# Fitting a nanobody to an actinomycete carrier domain

An exposed hydrophobic patch bordered by carboxylates poses a chemical problem: a binder must cover the nonpolar surface without stripping water from charges it cannot compensate. Such is the largely helical site on this target, a carrier domain-containing protein from Actinomycetes. All structures here are computed, and outcomes reflect predicted interface quality rather than measured affinity.

Target sequence: MSDGQATATAIHGRLRAVVVNHLRKVPDDVDWTTVPLPDLGLDSLSAIDLVIDIEETFGAQFPADLLVRETFATFASLEAVVTTMVQPA

Starting nanobody: QLQLQESGPGLVKPSETLSLTCTVSGGSSSRSLHLDSWIRQPPGKGLEWIGHIFRNAGADYNPSLENRVTISVDTSKNQFSLKLSSVTAADTAVYYCARYERHRGTRSSRVYRGQGTLVTVSS

Numbering runs sequentially along each chain, without an antibody scheme. Initially, the binder's CDR1 loop lies against the target helix bearing I48 and I52, CDR2 spans target S44 and the stretch from L67 to F72, and CDR3 faces the helix's acidic residues. Mutations are always in the binder, and each mutant is compared with the baseline, the best design so far.

## R102->S + R104->H

This mutant comes out far behind in the prediction. In the baseline, these CDR3 arginines form salt bridges, R102 with target D49 and R104 with target E55. Shorter, largely neutral replacements probably cannot maintain them, but the mutant has no reliable modelled placement, and neither mutation can be blamed alone.

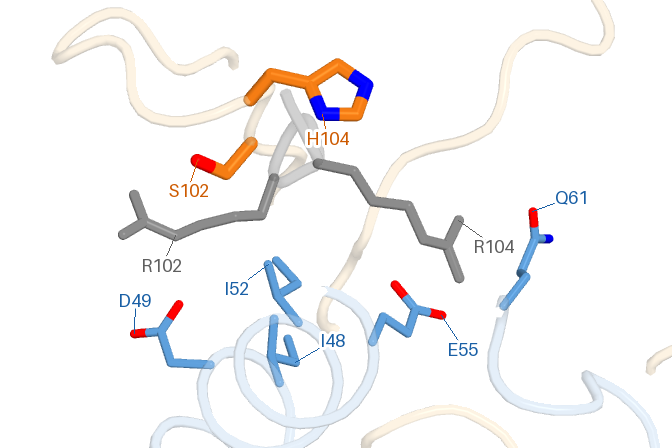
R102->S + R104->H overlaid on the baseline pose, with old side chains gray, new ones orange and target I48, D49, I52, E55 and Q61 blue. These views use one predicted model apiece and draw its polar contacts as dashes; the text follows the consensus of the predictions, so the two can differ.

## L35->W + A59->V

The pair is expected to reduce affinity. L35 in CDR1 rests against target S44, L45 and I48, while A59 in CDR2 only grazes S44. Larger side chains may crowd the start of this helix, though the model cannot place the mutant with confidence.

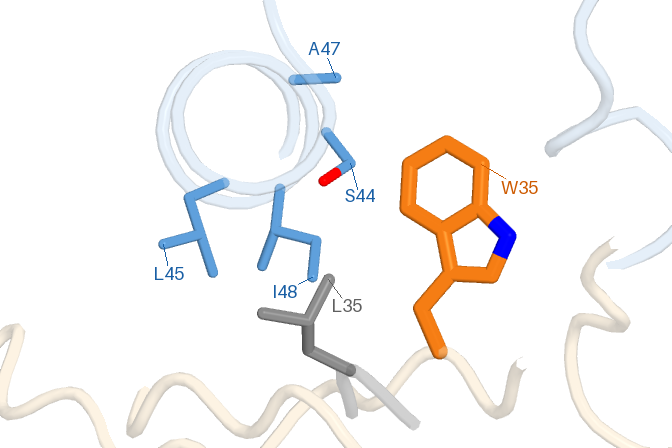
L35->W beside target S44, L45, A47 and I48.

## G58->I

G58->I is expected to enhance affinity greatly. The CDR2 glycine offers only a backbone hydrogen bond to target S44, whereas isoleucine nestles against target L42, D43, S44 and F72. Filling this space with a branched hydrocarbon apparently outweighs the cost: binder N56 loses its backbone hydrogen bond with target L67 and its contact with V68. This mutant becomes the baseline.

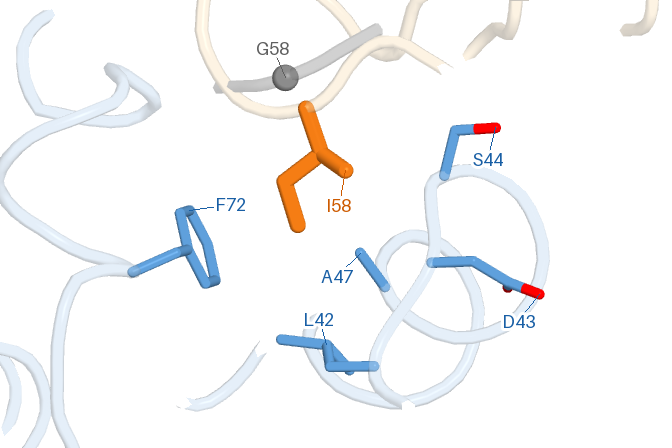
G58->I among target L42, D43, S44, A47 and F72.

## F54->G + R102->L

By the model, this mutant is far less likely to bind. The F54 ring in CDR2 reaches from target A47, I48 and V51 across to L67, so glycine would presumably leave a cavity. Leucine at 102 also removes the charge facing target D49. No dependable structure emerges to check either idea.

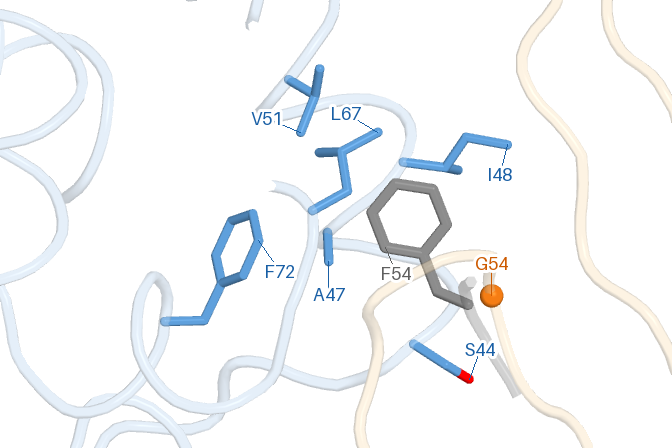
F54->G overlaid on the baseline pose, near target A47, I48, V51 and L67.

## I58->Q + R104->Q

The two glutamines are expected to hurt badly. One puts a polar amide where I58 meets target L42 and F72; the other removes the charge paired with target E55. Either could be costly, and the predicted complex is too uncertain to say more.

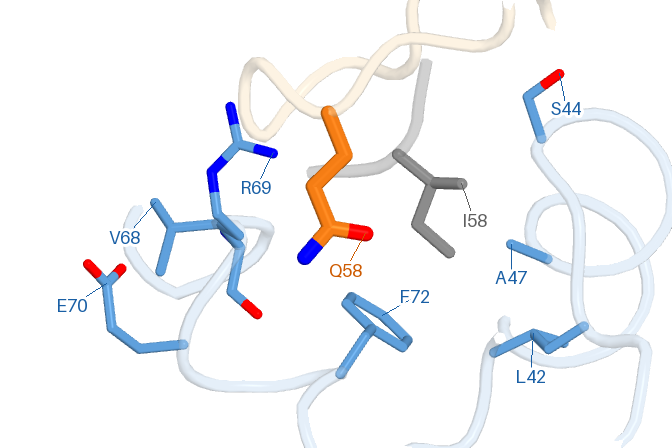
I58->Q overlaid on the baseline pose, near target L42, S44 and F72.

## Y100->F

Y100->F comes out about level in the prediction and is not kept. The CDR3 tyrosine leans on target I48, while phenylalanine merely brushes target L45. Neither the hydroxyl nor that exact contact seems essential.

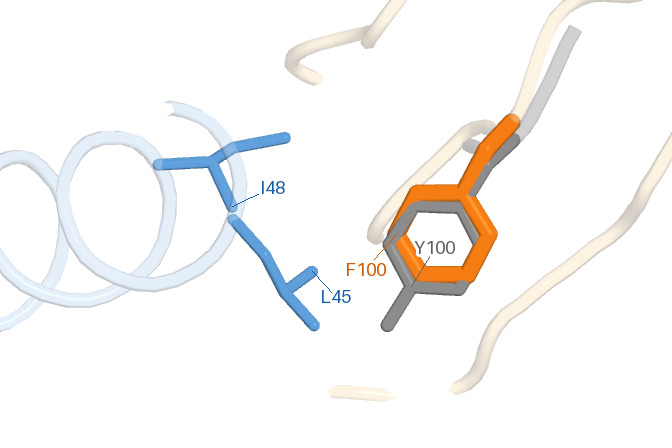
Y100->F beside target L45 and I48.

## D60->H + Y100->W

This combination falls far behind in the prediction. Although D60 in CDR2 sits near the like charge of target D43, it hydrogen-bonds to both the backbone and side chain of target S44. Histidine loses those bonds, and binder N56 loses its backbone bond to target R69. Tryptophan adds contact with target L45, but the lost hydrogen bonds plausibly matter more.

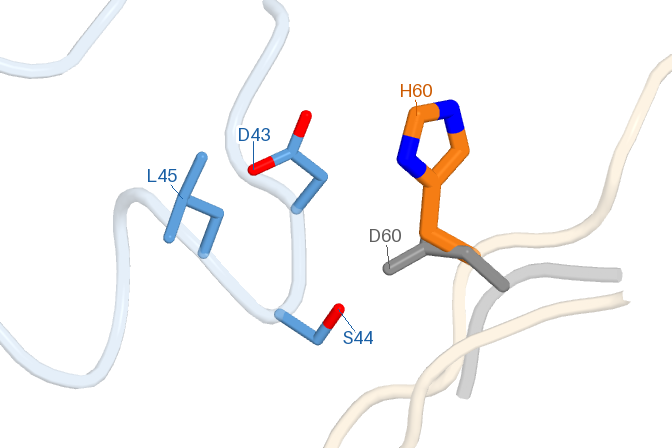
D60->H beside target D43, S44 and L45.

## R55->E + G105->R

Together these come out ahead in the prediction. Binder residue 55 touches target L67 before and after, and residue 105 in CDR3 has no stable partner in either form. The benefit may be indirect: binder F54 now reaches target F72, and binder N56 regains its backbone bond with L67, although binder R104 packs less against target E55. Their contributions cannot be separated, and both mutations enter the baseline.

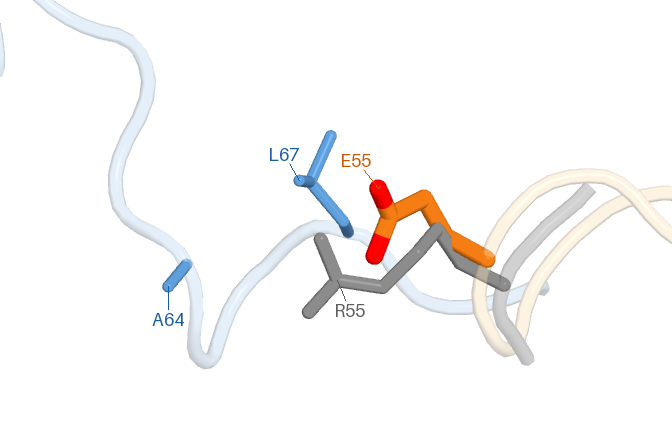
R55->E near target A64 and L67.

## R102->M

R102->M is expected to leave affinity about unchanged. Methionine keeps contact with target I52 but gives up target I48 and the salt bridge to D49. That bridge appears dispensable, perhaps because binder R107 also pairs with D49. The baseline retains arginine.

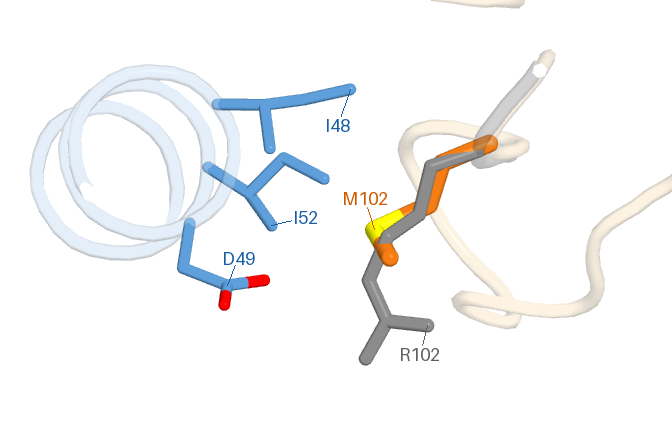
R102->M beside target I48, D49 and I52.

## L33->Y + A57->F

These aromatics make binding much less likely, by the model. Tyrosine in CDR1 keeps leucine's contacts with target I48, V51 and I52, reaches L67 and hydrogen-bonds to target E55. Phenylalanine in CDR2 adds target L67 and R69 to alanine's V68 and F72. However, binder F54 loses L67 and F72, and binder E55 loses L67, suggesting that the new bulk displaces existing packing.

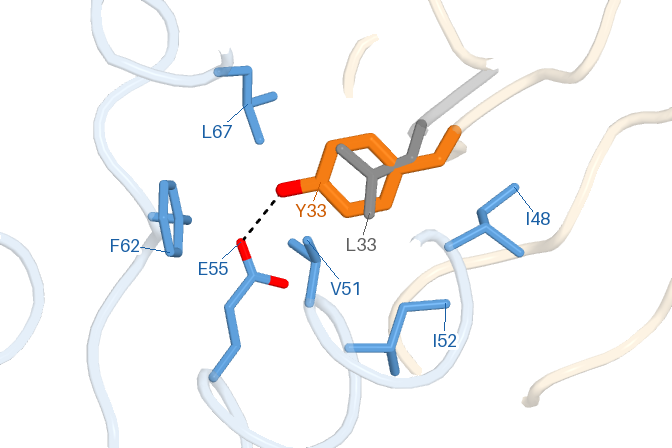
L33->Y among target I48, V51, I52, E55 and L67.

## L33->F + N56->M

The prediction is roughly a tie, so the baseline stands. Phenylalanine extends leucine's reach to target E55 and L67. Methionine in CDR2 preserves the backbone bonds with target L67 and R69 while adding contact with L67 and V68. A ring can evidently fit at binder position 33, at least in this pairing, but more contact brings no clear gain.

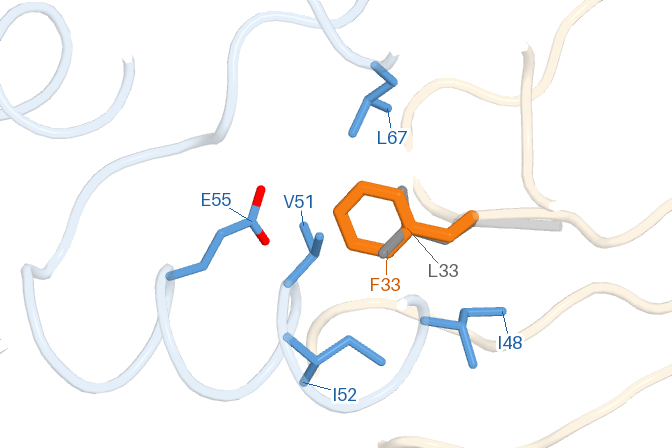
L33->F among target I48, V51, I52, E55 and L67.

## H34->T + N56->T

The two threonines are expected to hurt. Residue 34 in CDR1 only skims target I48 either way. At 56, the backbone-to-backbone bonds with target L67 and R69 give way to a side-chain bond to the L67 backbone, making this the likelier source of the setback.

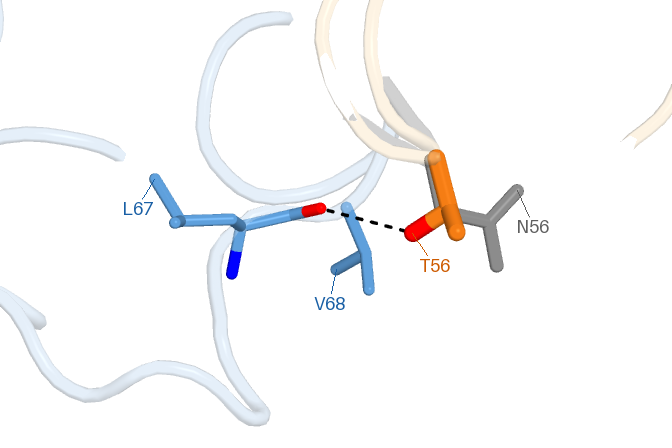
N56->T, from the double mutant, beside target L67 and V68.

## N56->T

Alone, N56->T also comes out behind in the prediction. Threonine bonds to target L67 through both backbone and side chain, but the bond with target R69 is again missing. Since unbranched methionine preserves that pairing, threonine's branching close to the backbone may disturb the loop's shape.

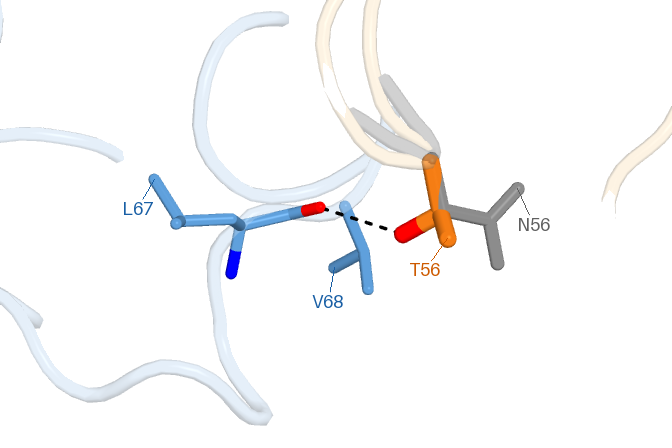
N56->T beside target L67 and V68.

## E55->N + R104->G

Reduced affinity is expected for this pair. Asparagine at binder position 55 still touches target L67, but glycine abandons R104's salt bridge to target E55 and its contact with Q61. Binder R31 takes over the bridge and L33 reaches target L67, while binder F54 loses L67 and Y100 loses target I48. The rearrangement seems to compensate incompletely.

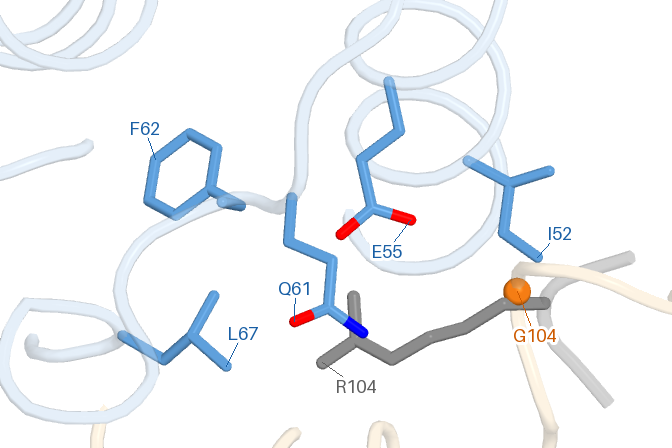
R104->G near target I52, E55 and Q61.

## F54->V + R104->N

The prediction puts this mutant far behind. Valine is hydrophobic but probably too short to span target I48, L67 and F72 as the ring does, and asparagine cannot form a salt bridge with target E55. Without a trustworthy modelled complex, both explanations remain inferences.

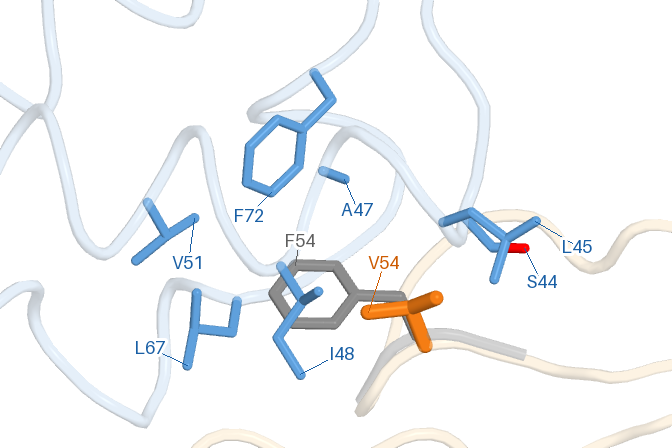
F54->V overlaid on the baseline pose, near target I48, V51, L67 and F72.

## F54->Y + D60->R

This pair is expected to reduce affinity sharply. Tyrosine retains all of phenylalanine's contacts, though its hydroxyl could be costly to bury. Arginine still touches target D43, but loses aspartate's hydrogen bonds to target S44 and approaches the positive target R24. As with histidine at 60, losing the S44 bonds is a plausible cause, though neither mutant isolates it.

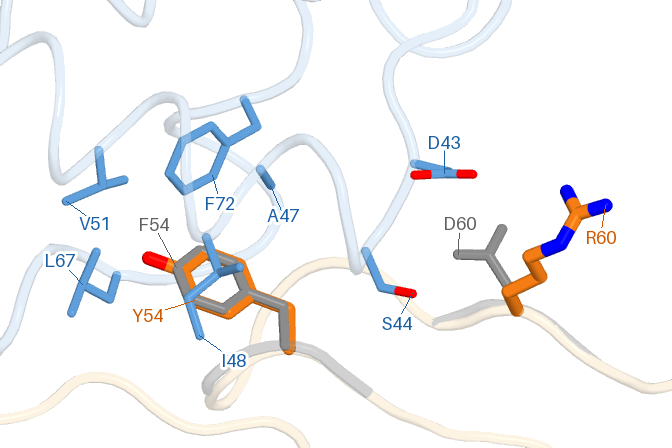
F54->Y + D60->R near target D43, S44, I48, L67 and F72.

## L33->G + R104->K

Binding becomes far less likely with these mutations, by the model. Glycine removes the side chain covering target I48, V51 and I52. Lysine keeps the charge facing target E55, with less reach than arginine. Lost hydrophobic cover is a reasonable suspect, but the model settles on no credible arrangement.

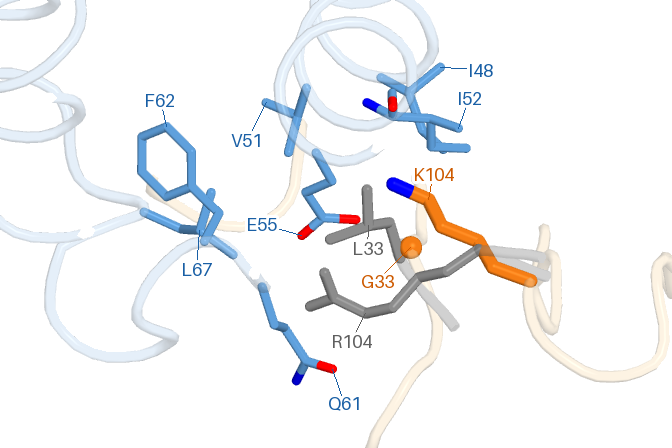
L33->G + R104->K overlaid on the baseline pose, near target I48, V51, I52, E55 and Q61.

## R107->F

R107->F is expected to hurt. This CDR3 arginine lies across target I52 and forms salt bridges with target D49, D53 and E56; phenylalanine makes only glancing contact with E56. Binder H52 also loses its hydrogen bond to target S44. A neutral ring appears poorly suited to this acidic cluster.

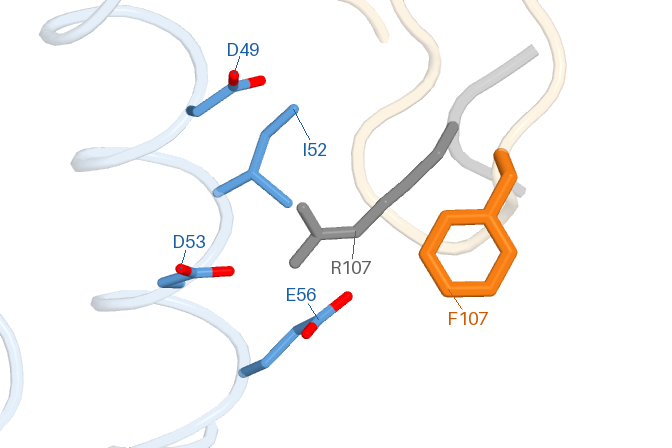
R107->F beside target D49, I52, D53 and E56.

## N56->P + I58->V

This mutant trails the baseline in the prediction. Proline, which lacks a backbone NH, touches target V68 but loses the bonds with L67 and R69. Valine trades isoleucine's contact with target L42 for A47. Binder H52, F54 and R102 also lose contacts, suggesting that the disturbance spreads beyond the mutated positions.

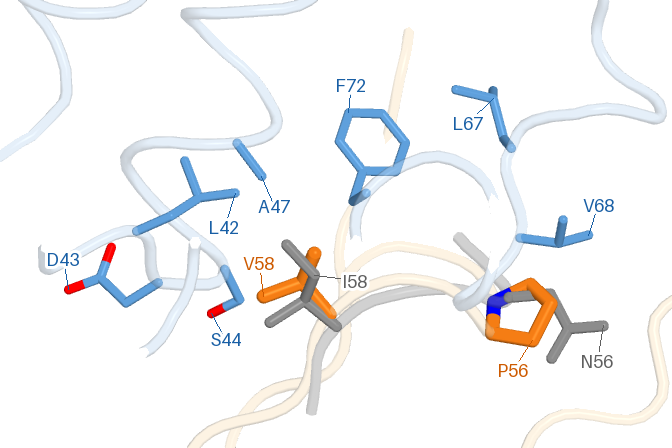
N56->P + I58->V near target L42, S44, A47, L67, V68 and F72.

## G58->I + R55->E + G105->R: what the target asks of a binder

The best design carries these three mutations and comes out far ahead of the start, with a confidently predicted interface.

Final nanobody: QLQLQESGPGLVKPSETLSLTCTVSGGSSSRSLHLDSWIRQPPGKGLEWIGHIFENAIADYNPSLENRVTISVDTSKNQFSLKLSSVTAADTAVYYCARYERHRRTRSSRVYRGQGTLVTVSS

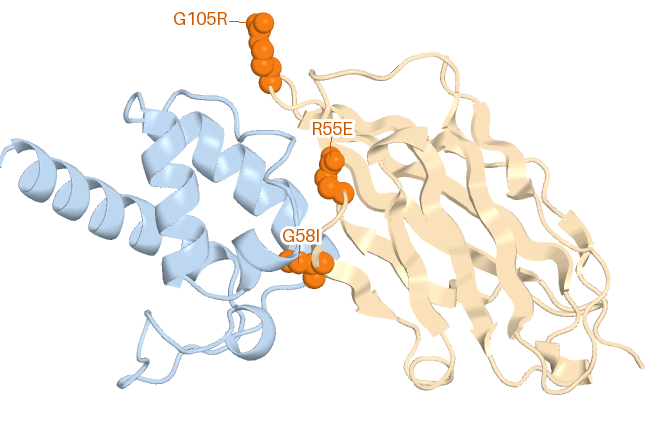
The final complex, with the target pale blue, the binder pale orange and the side chains that differ from the start as orange spheres.

The predictions favor a closely fitted hydrophobic center. The clearest evidence supports isoleucine at binder position 58, against target L42 and F72. Double mutants also point to phenylalanine at 54 and a substantial nonpolar residue, leucine or phenylalanine, at 33.

Around that center, they favor binder D60 hydrogen-bonded to target S44, and a residue at 56, such as asparagine or methionine, that preserves backbone pairing with target L67 and R69. Arginine suits the acidic border at binder position 107 and probably 104, whereas 102 tolerates methionine and 100 phenylalanine. Binder E55 and R105 are favored as a pair.

The predictions argue against threonine at binder position 56 and phenylalanine at 107. Less certainly, because the mutations come in pairs, they discourage proline at 56, glutamine at 58, replacing D60, shrinking 33 or 54, and adding large rings at 35 or 57. Extra contact is not enough in these models when it disrupts the packing and hydrogen bonds already in place.